# A nanobody against a DUF4148 protein, substitution by substitution

The surface this nanobody covers on its target, a bacterial DUF4148 domain-containing protein, is mostly helical, rich in charged side chains, and includes a short loop.

Target sequence: MKSTTYSLTRKTLILAGLIAATLGAVTAEAGPGRYRFNQDNAPGWTLMAPAERSEFQTKMRSAKTYGDCKATQAEHHMAMEARAKEKGVTLLAPRNNACDQMKARGFIK

Starting nanobody: QVQLVESGGGLVQPGRSLRLSCAASGYTLSKSSTAWYRQAPGKQRELVASIFLSGSTSYADSVKGRFTISRDNGKNTVYLQMNSLKPEDTAVYYCNVYPRPYWGQGTQVTVSS

Predicted starting complex, target first:
Amino acid sequence: MKSTTYSLTRKTLILAGLIAATLGAVTAEAGPGRYRFNQDNAPGWTLMAPAERSEFQTKMRSAKTYGDCKATQAEHHMAMEARAKEKGVTLLAPRNNACDQMKARGFIK
Amino acid sequence: QVQLVESGGGLVQPGRSLRLSCAASGYTLSKSSTAWYRQAPGKQRELVASIFLSGSTSYADSVKGRFTISRDNGKNTVYLQMNSLKPEDTAVYYCNVYPRPYWGQGTQVTVSS
């Protein structure tokens, strides 16, 4: 008799382990640091001078809620669209939404 | 043409209060988030208080509990009520309309014995 219990138990334990791991609570850990802004998550990052990047980061971090973050992001996006048009360049969408990531990581509610 | 005019600064003793005003012309303040910044001599400009489109507010840790930002849409004016003033609050205070940005000329606040 093949160790059917052994093989099924191993496969079942592996599947149950994977299922338990996949069913485990996914909690966003709030790290001690700050959310990092860059060209992948900030509209018009390359169109901003360093001082403007500092002001943008300060303003985004001052938002306490997802709604205020999204509103600030939208205000910034509109300004960067106007700047891109003035400079004759296309404003590319960021790869990541900073407000979504900040909420998922526990920086805002 | 957009103008932001700050007023209400002055020389006061520690522990006293001041109310700063930022009156806007040529722009409706309720259409953008607005903030107060300050700059002390030899220091970088720092964010003091923000009022968002939603009406919610945010403050720097150094002023939380002492300063209150508010907006009067009927007067197209944003205020900063500054209570329990300390010498370290000495600075030029600017209002700002994000993210254009529009800045006022600033108003001096001096807290000294």
């Amino acid at each position: 008799m093949k160790s059917t219990t052994y093989s099924l138990t191993r496969k079942t334990l592996i599947l149950a382990g994977l299922i338990a791991a996949t069913l485990g609570a996914v909690t966003a850990e709030a790290g001690p640091g700050r959310y990092r802004f860059n060209q992948d998550n900030a509209p018009g990052w390359t169109l901003m001078a360093p001082a403007e990047r500092s002001e943008f980061q300060t303003k985004m971090r001052s938002a306490k809620t997802y709604g205020d973050c999204k509103a600030t992001q939208a205000e910034h996006h509109m300004a960067m669209e106007a700047r891109a048009k003035e400079k004759g360049v296309t404003l590319l969408a960021p790869r990541n939404n900073a407000c979504d990531q900040m909420k998922a990581r526990g920086f805002i509610k | 043409q957009v103008q932001l005019v700050e007023s209400g600064g002055g020389l006061v003793q520690p522990g006293r209060s001041l109310r700063l005003s930022c009156a806007a012309s040529g722009y409706t303040l309720s259409k953008s988030s607005t903030a107060w910044y300050r700059q002390a001599p030899g220091k970088q400009r720092e964010l003091v208080a923000s009022i968002f489109l939603s009406g919610s507010t945010s403050y720097a840790d150094s002023v939380k509990g002492r300063f209150t930002i508010s907006r009067d849409n009927g007067k197209n004016t944003v205020y900063l009520q500054m209570n329990s003033l300390k010498p370290e609050d000495t600075a030029v205070y600017y209002c700002n309309v994000y993210p254009r940005p529009y800045w006022g000329q600033g108003t001096q606040v001096t807290v000294s014995s």

Every structure and binding effect here comes from computation, not measurement. Numbering runs sequentially along each chain rather than following an antibody scheme.

At the start, the binder's Ser33 (CDR1) hydrogen-bonds to target Lys59 and Glu75, its CDR2 lies along target Ser62, Ala63 and Asp68, and its CDR3 reaches target Thr72, His76 and Ala79. Each variant is built on and compared with the working design, meaning the best so far.

## 1. A35D/T57Q

The interaction between the target and the A35D/T57Q variant is predicted to benefit. In CDR1, Ala35 only grazes target Lys59, whereas Asp35 packs against it and forms a salt bridge. In CDR2, position 57 goes from brushing target Lys64 to hydrogen-bonding it through the binder's backbone. Ser33 loses a bond to target Glu75. Charge pairing plausibly helps, though this variant cannot apportion credit. Both substitutions are kept.

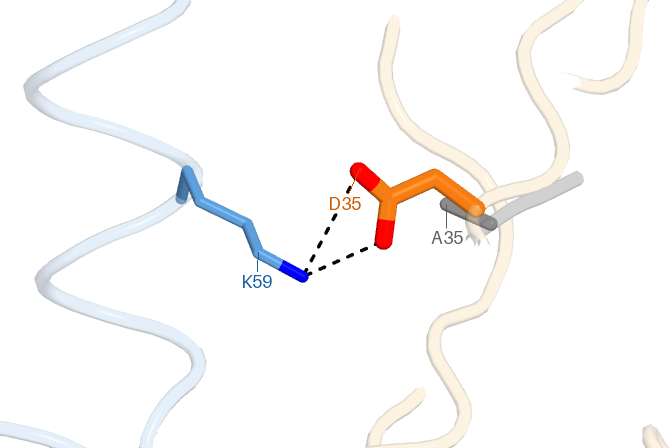
A35D beside target Lys59, with the old side chain gray, the new one orange and target residues blue. These views use one predicted model apiece and draw its polar contacts as dashes; only those that persist from model to model count as bonds in the text.

## 2. S50T/S54Q

For the binder carrying S50T/S54Q, predicted association is disfavored relative to the working design. CDR2 position 50 skims target Lys59 and Ser62 either way. Ser54, however, hydrogen-bonds to target Asp68, and the longer Gln54 finds no stable partner. That loss may outweigh new contacts elsewhere, including a salt bridge from binder Arg100 to target Glu55. Neither substitution stays.

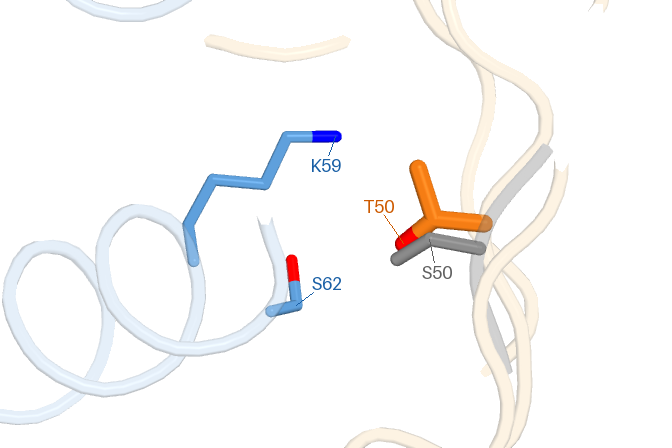
S50T with target Lys59 and Ser62.

## 3. S50Y/F52W

The complex formed with S50Y/F52W is likely far looser than with the working design. Phe52 had rested on target Ser62, Ala63 and Asp68, but this variant cannot be placed reliably. Enlarging two nearby CDR2 side chains may crowd the interface, and both are discarded.

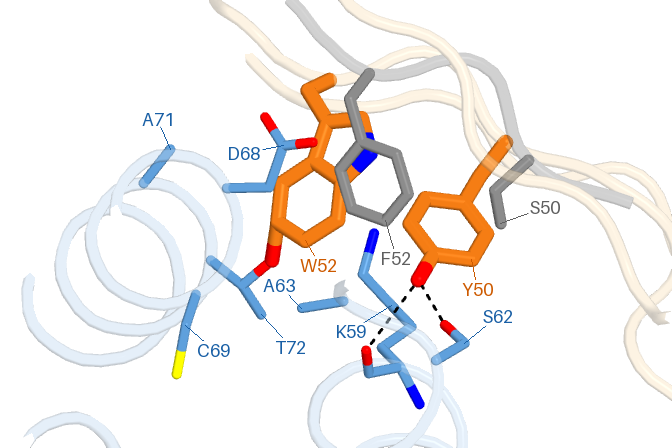
F52W and S50Y near target Lys59, Ser62, Ala63 and Asp68.

## 4. P99F

With P99F, the binder's modelled hold on the target tightens. Pro99 in CDR3 lies against target Glu75 and Ala79, while Phe99 reaches Met48, Glu52, Phe56, His76 and Met80. The ring probably buries more nonpolar surface. Ser33 also regains its bond to target Glu75, although CDR2 loosens around target Ser62. Phe99 joins the working design.

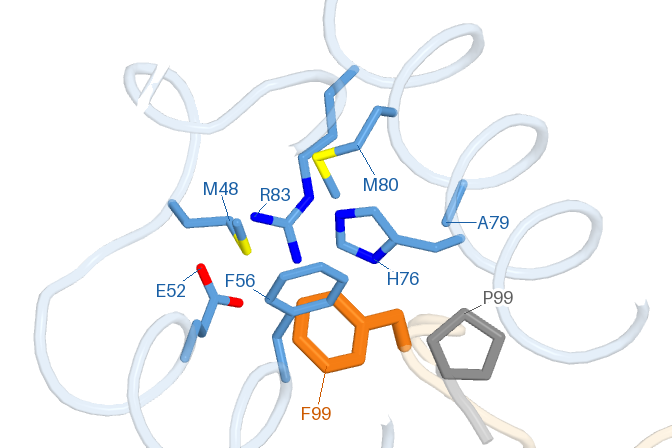
P99F among target residues including Met48, Phe56, His76 and Met80.

## 5. S33I

When S33I is applied, binding is expected to weaken sharply. Ser33 hydrogen-bonds to target Lys59 and Glu75, and no dependable pose emerges for its replacement. Isoleucine brings bulk and no hydroxyl, which seems a poor match for these charged neighbors. Serine stays.

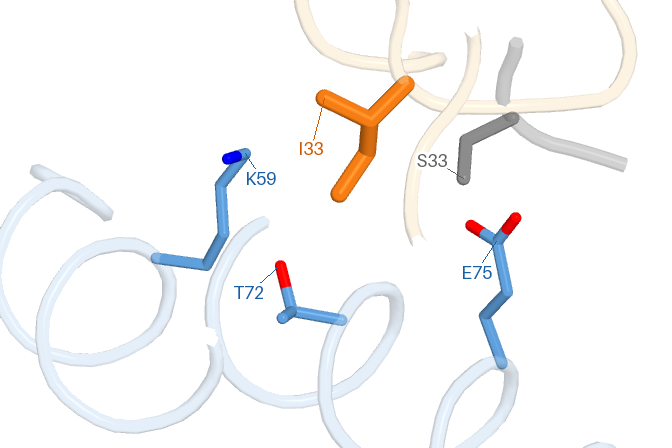
S33I with target Lys59, Thr72 and Glu75.

## 6. S33E/F99E

If S33E/F99E is engineered in, the target should find the nanobody a much looser partner. The model cannot settle on a binding arrangement. Glu33 could be repelled by target Glu75, and Glu99 replaces a well-packed ring with a charge. Either might be responsible, and both are dropped.

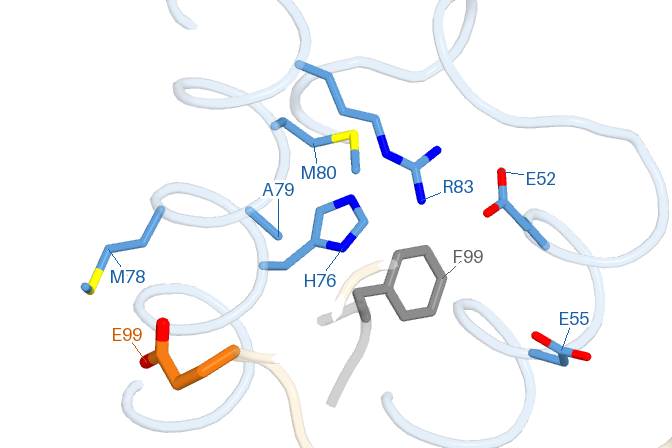
F99E, with the variant laid onto the earlier design's pose, near target Glu52, Glu55, His76 and Met80.

## 7. Y98G

The interaction between the target and the Y98G variant is predicted to improve. Tyr98 in CDR3 packs against target Lys59, Thr72, Glu75 and His76 and hydrogen-bonds to His76, whereas Gly98 merely brushes Glu75 and Ala79.

The explanation may lie next door. Phe99 leaves target Met48 and Glu52 and takes over Lys59 and Thr72, while Asp35 packs against Lys59 again. Removing one ring apparently lets its neighbor settle in. Gly98 is carried forward.

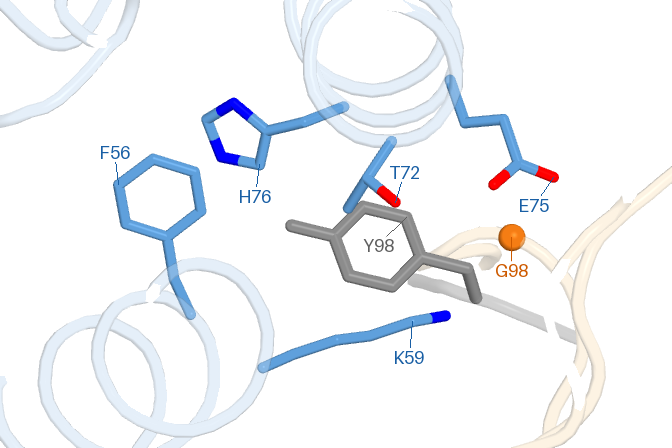
Y98G with target Phe56, Lys59, Thr72, Glu75 and His76.

## 8. S33I/F52Y

For the binder carrying S33I/F52Y, predicted association is strongly disfavored relative to the working design. Ser33 had bonded to target Lys59 and Glu75, and Phe52 had lain on Ala63 and Asp68. The variant has no trustworthy pose. Variant 5 casts suspicion on the isoleucine, but the pair is rejected together.

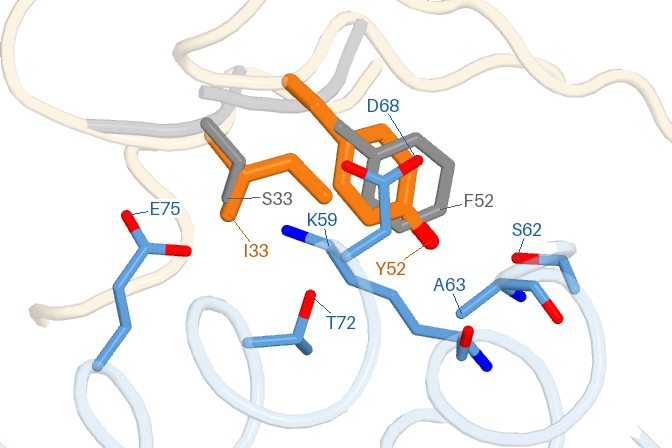
F52Y and S33I, with the variant laid onto the earlier design's pose, near target Lys59, Ala63, Asp68 and Glu75.

## 9. S33I

The complex formed with S33I, now on the Gly98 background, is likely looser than with the working design. This time there is a pose to inspect. Ile33 keeps the backbone bond to target Glu75 and leans on Lys59, but the serine's side-chain bonds are gone. Binder Ser56 and Ser58 also lose their bonds to target Asp68 and Ser62. Packing seems a poor trade for the hydroxyl, so Ser33 remains.

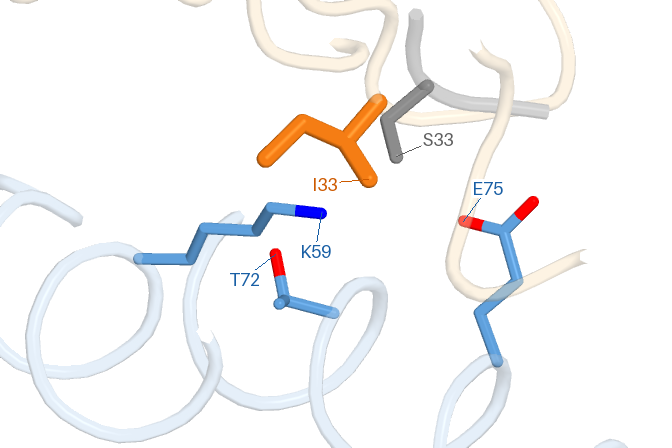
S33I beside target Lys59, Thr72 and Glu75.

## 10. F52Y

With F52Y, the modelled hold on the target is essentially unchanged. Tyr52 retains phenylalanine's packing on target Ala63 and Asp68, extends it to Lys59 and Ser62, and hydrogen-bonds to the backbone of Lys59 and Ala63. Binder Ser58 loses its bond to target Ser62, perhaps offsetting the gain. The working design keeps Phe52.

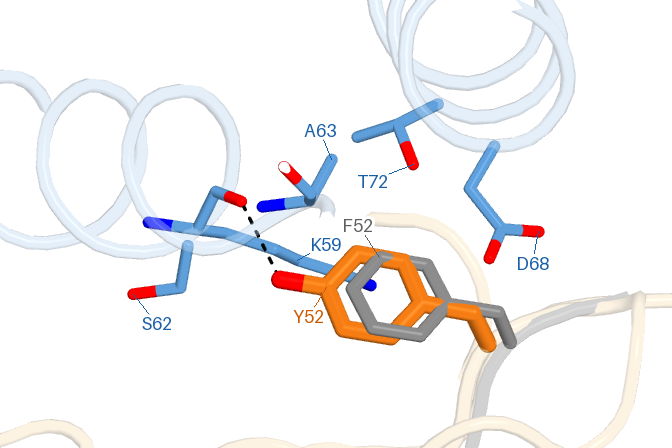
F52Y with target Lys59, Ser62, Ala63, Asp68 and Thr72.

## 11. S33R/F52E

When S33R/F52E is applied, binding is expected to weaken greatly. Arg33 hydrogen-bonds to target Ser62, Thr72 and the Lys59 backbone, but gives up serine's side-chain bond to Glu75. Glu52 bonds to target Thr72 yet puts a negative charge close to Asp68. Binder Asp35 and Leu47 also stop packing on target Lys59. Repulsion and disturbed packing probably outweigh the new bonds, and neither substitution is kept.

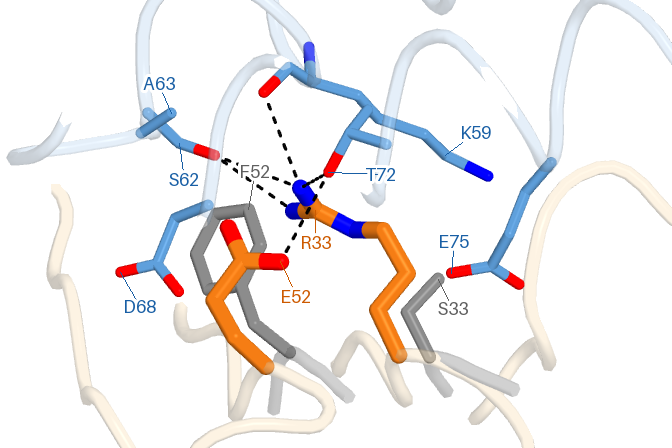
S33R and F52E near target Lys59, Ser62, Asp68, Thr72 and Glu75.

## 12. G98S/F99Y

If G98S/F99Y is engineered in, the target should find the nanobody a looser partner. Ser98 packs on target Glu75, which glycine only skims. But where Phe99 contacts target Phe56, Lys59, Thr72, Glu75 and His76, Tyr99 just grazes Met78. Displacement of the ring is the likely cost, though either substitution could cause it. Both are set aside.

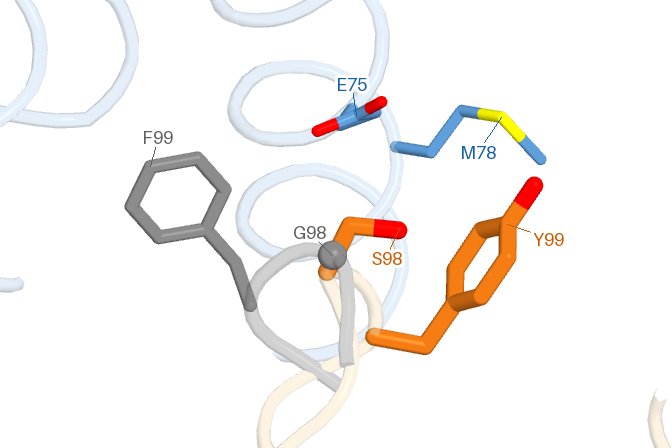
F99Y and G98S, with the old binder laid onto the new pose, beside target Glu75 and Met78.

## 13. F52Y/F99Y

The interaction between the target and the F52Y/F99Y variant is predicted to be about the same. Tyr52 repeats its bonds to the target backbone. With Gly98 beside it, Tyr99 stays on target Thr72, Glu75 and His76, though it leaves Phe56 and Lys59. Tyrosine thus looks tolerable here, pointing to Ser98 or the combination as the trouble in variant 12. The working design stands.

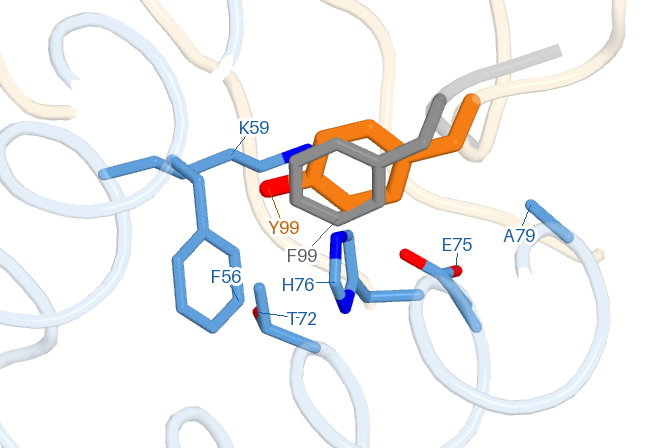
F99Y near target Phe56, Lys59, Thr72, Glu75, His76 and Ala79.

## 14. D35A

For the binder carrying D35A, predicted association is disfavored relative to the working design. Alanine loses both the salt bridge and the packing with target Lys59, and makes no lasting contact of its own. This reversal isolates half of variant 1 and supports a real contribution from Asp35, which stays.

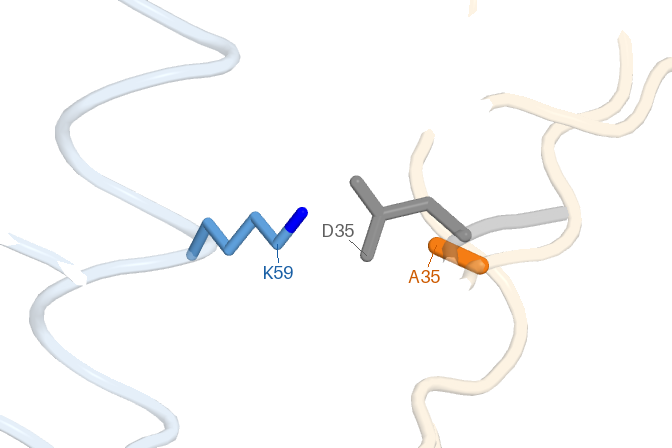
D35A beside target Lys59.

## 15. S32G/F52Y

The complex formed with S32G/F52Y is likely tighter than with the working design. CDR1 position 32 only brushes target Glu75, before and after. Tyr52 again bonds to the backbone of target Lys59 and Ala63. Binder Ser54 gains a backbone bond to target Asp68, while Ser56 and Ser58 lose their bonds.

Since F52Y alone is neutral, Gly32 seems to matter, by itself or with the tyrosine. Its contacts don't show why, though added loop flexibility is possible. Both substitutions are adopted.

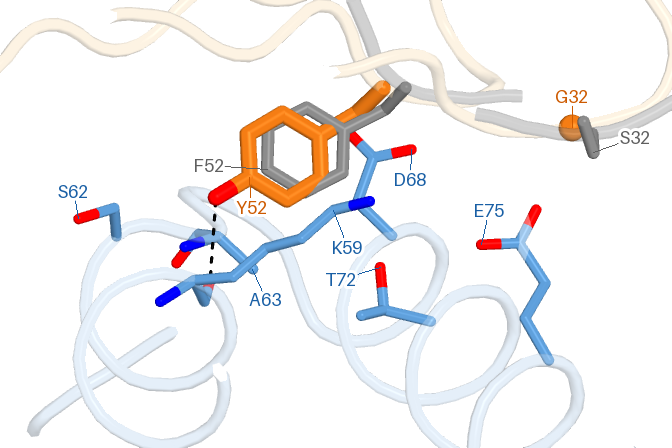
F52Y and S32G near target Lys59, Ala63, Asp68 and Glu75.

## 16. D35A/Y52F

With D35A/Y52F, the modelled hold on the target loosens markedly. Ala35 forfeits the salt bridge to target Lys59. Phe52 still packs on target Ser62, Ala63 and Asp68, but loses the backbone hydrogen bonds and contact with Lys59. The drop exceeds that for D35A alone, hinting that the tyrosine matters on this background. Asp35 and Tyr52 remain.

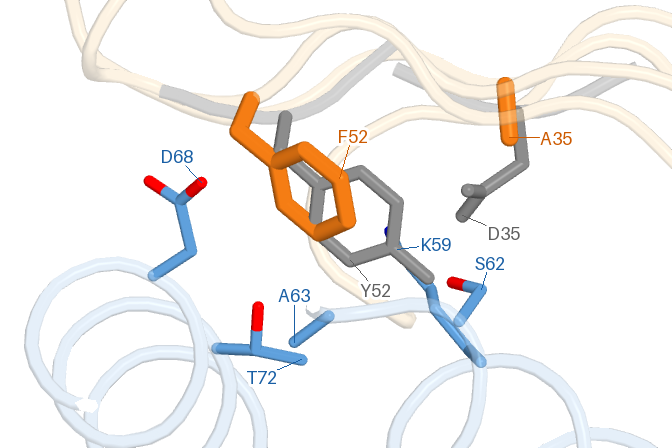
Y52F and D35A with target Lys59, Ser62, Ala63, Asp68 and Thr72.

## 17. Q57N

When Q57N is applied, binding should persist much as before. Both residues reach target Lys64 through the binder's backbone, which may be why shortening the side chain matters little. Ser56 regains its bond to target Asp68 without clear benefit. Gln57 stays.

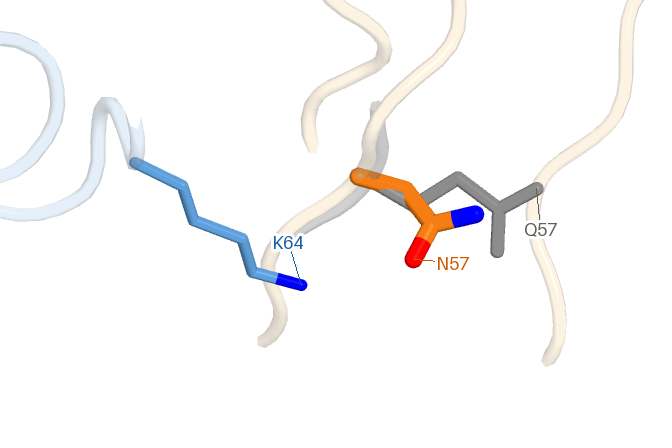
Q57N beside target Lys64.

## 18. S50E

If S50E is engineered in, the target should find the nanobody a far looser partner. Ser50 lightly touches target Lys59, so an acid might look attractive, yet no credible pose results. Glutamate may be too large here, or too close to the binder's own Asp35. Ser50 is retained.

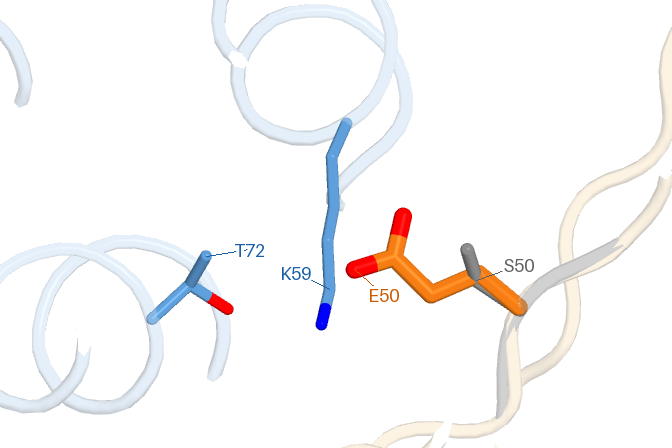
S50E, with the variant laid onto the earlier design's pose, near target Lys59 and Thr72.

## The resulting design and what the target wants

The best design is variant 15, carrying S32G/A35D/F52Y/T57Q/Y98G/P99F. It is predicted to bind far better than the starting nanobody, with a confidently modelled interface.

Final sequence: QVQLVESGGGLVQPGRSLRLSCAASGYTLSKGSTDWYRQAPGKQRELVASIYLSGSQSYADSVKGRFTISRDNGKNTVYLQMNSLKPEDTAVYYCNVGFRPYWGQGTQVTVSS

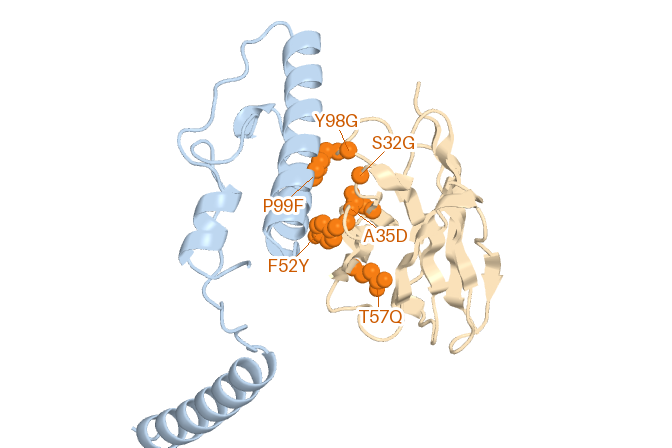
The final complex, with the target pale blue, the binder pale orange and side chains that differ from the start as orange spheres.

The predictions favor building around target Lys59, with an acid at binder position 35 and a small hydroxyl at 33 that also reaches target Glu75. In CDR3, they favor an aromatic ring at 99 against target Phe56, Thr72 and His76, with glycine at 98 leaving it room.

In CDR2, they favor tyrosine at 52 when paired with Gly32, and serine at 54 facing target Asp68. Position 57 accepts either amide. At the edges, binder Arg45 pairs with target Glu55 and binder Tyr102 bonds to target Glu86, though neither is varied here.

The predictions argue against bulky or charged residues at 33 and 50, an acid at 52 near target Asp68, and losing the ring at 99. Extra contacts alone do not ensure better predicted binding, so check what each substitution does to its neighbors.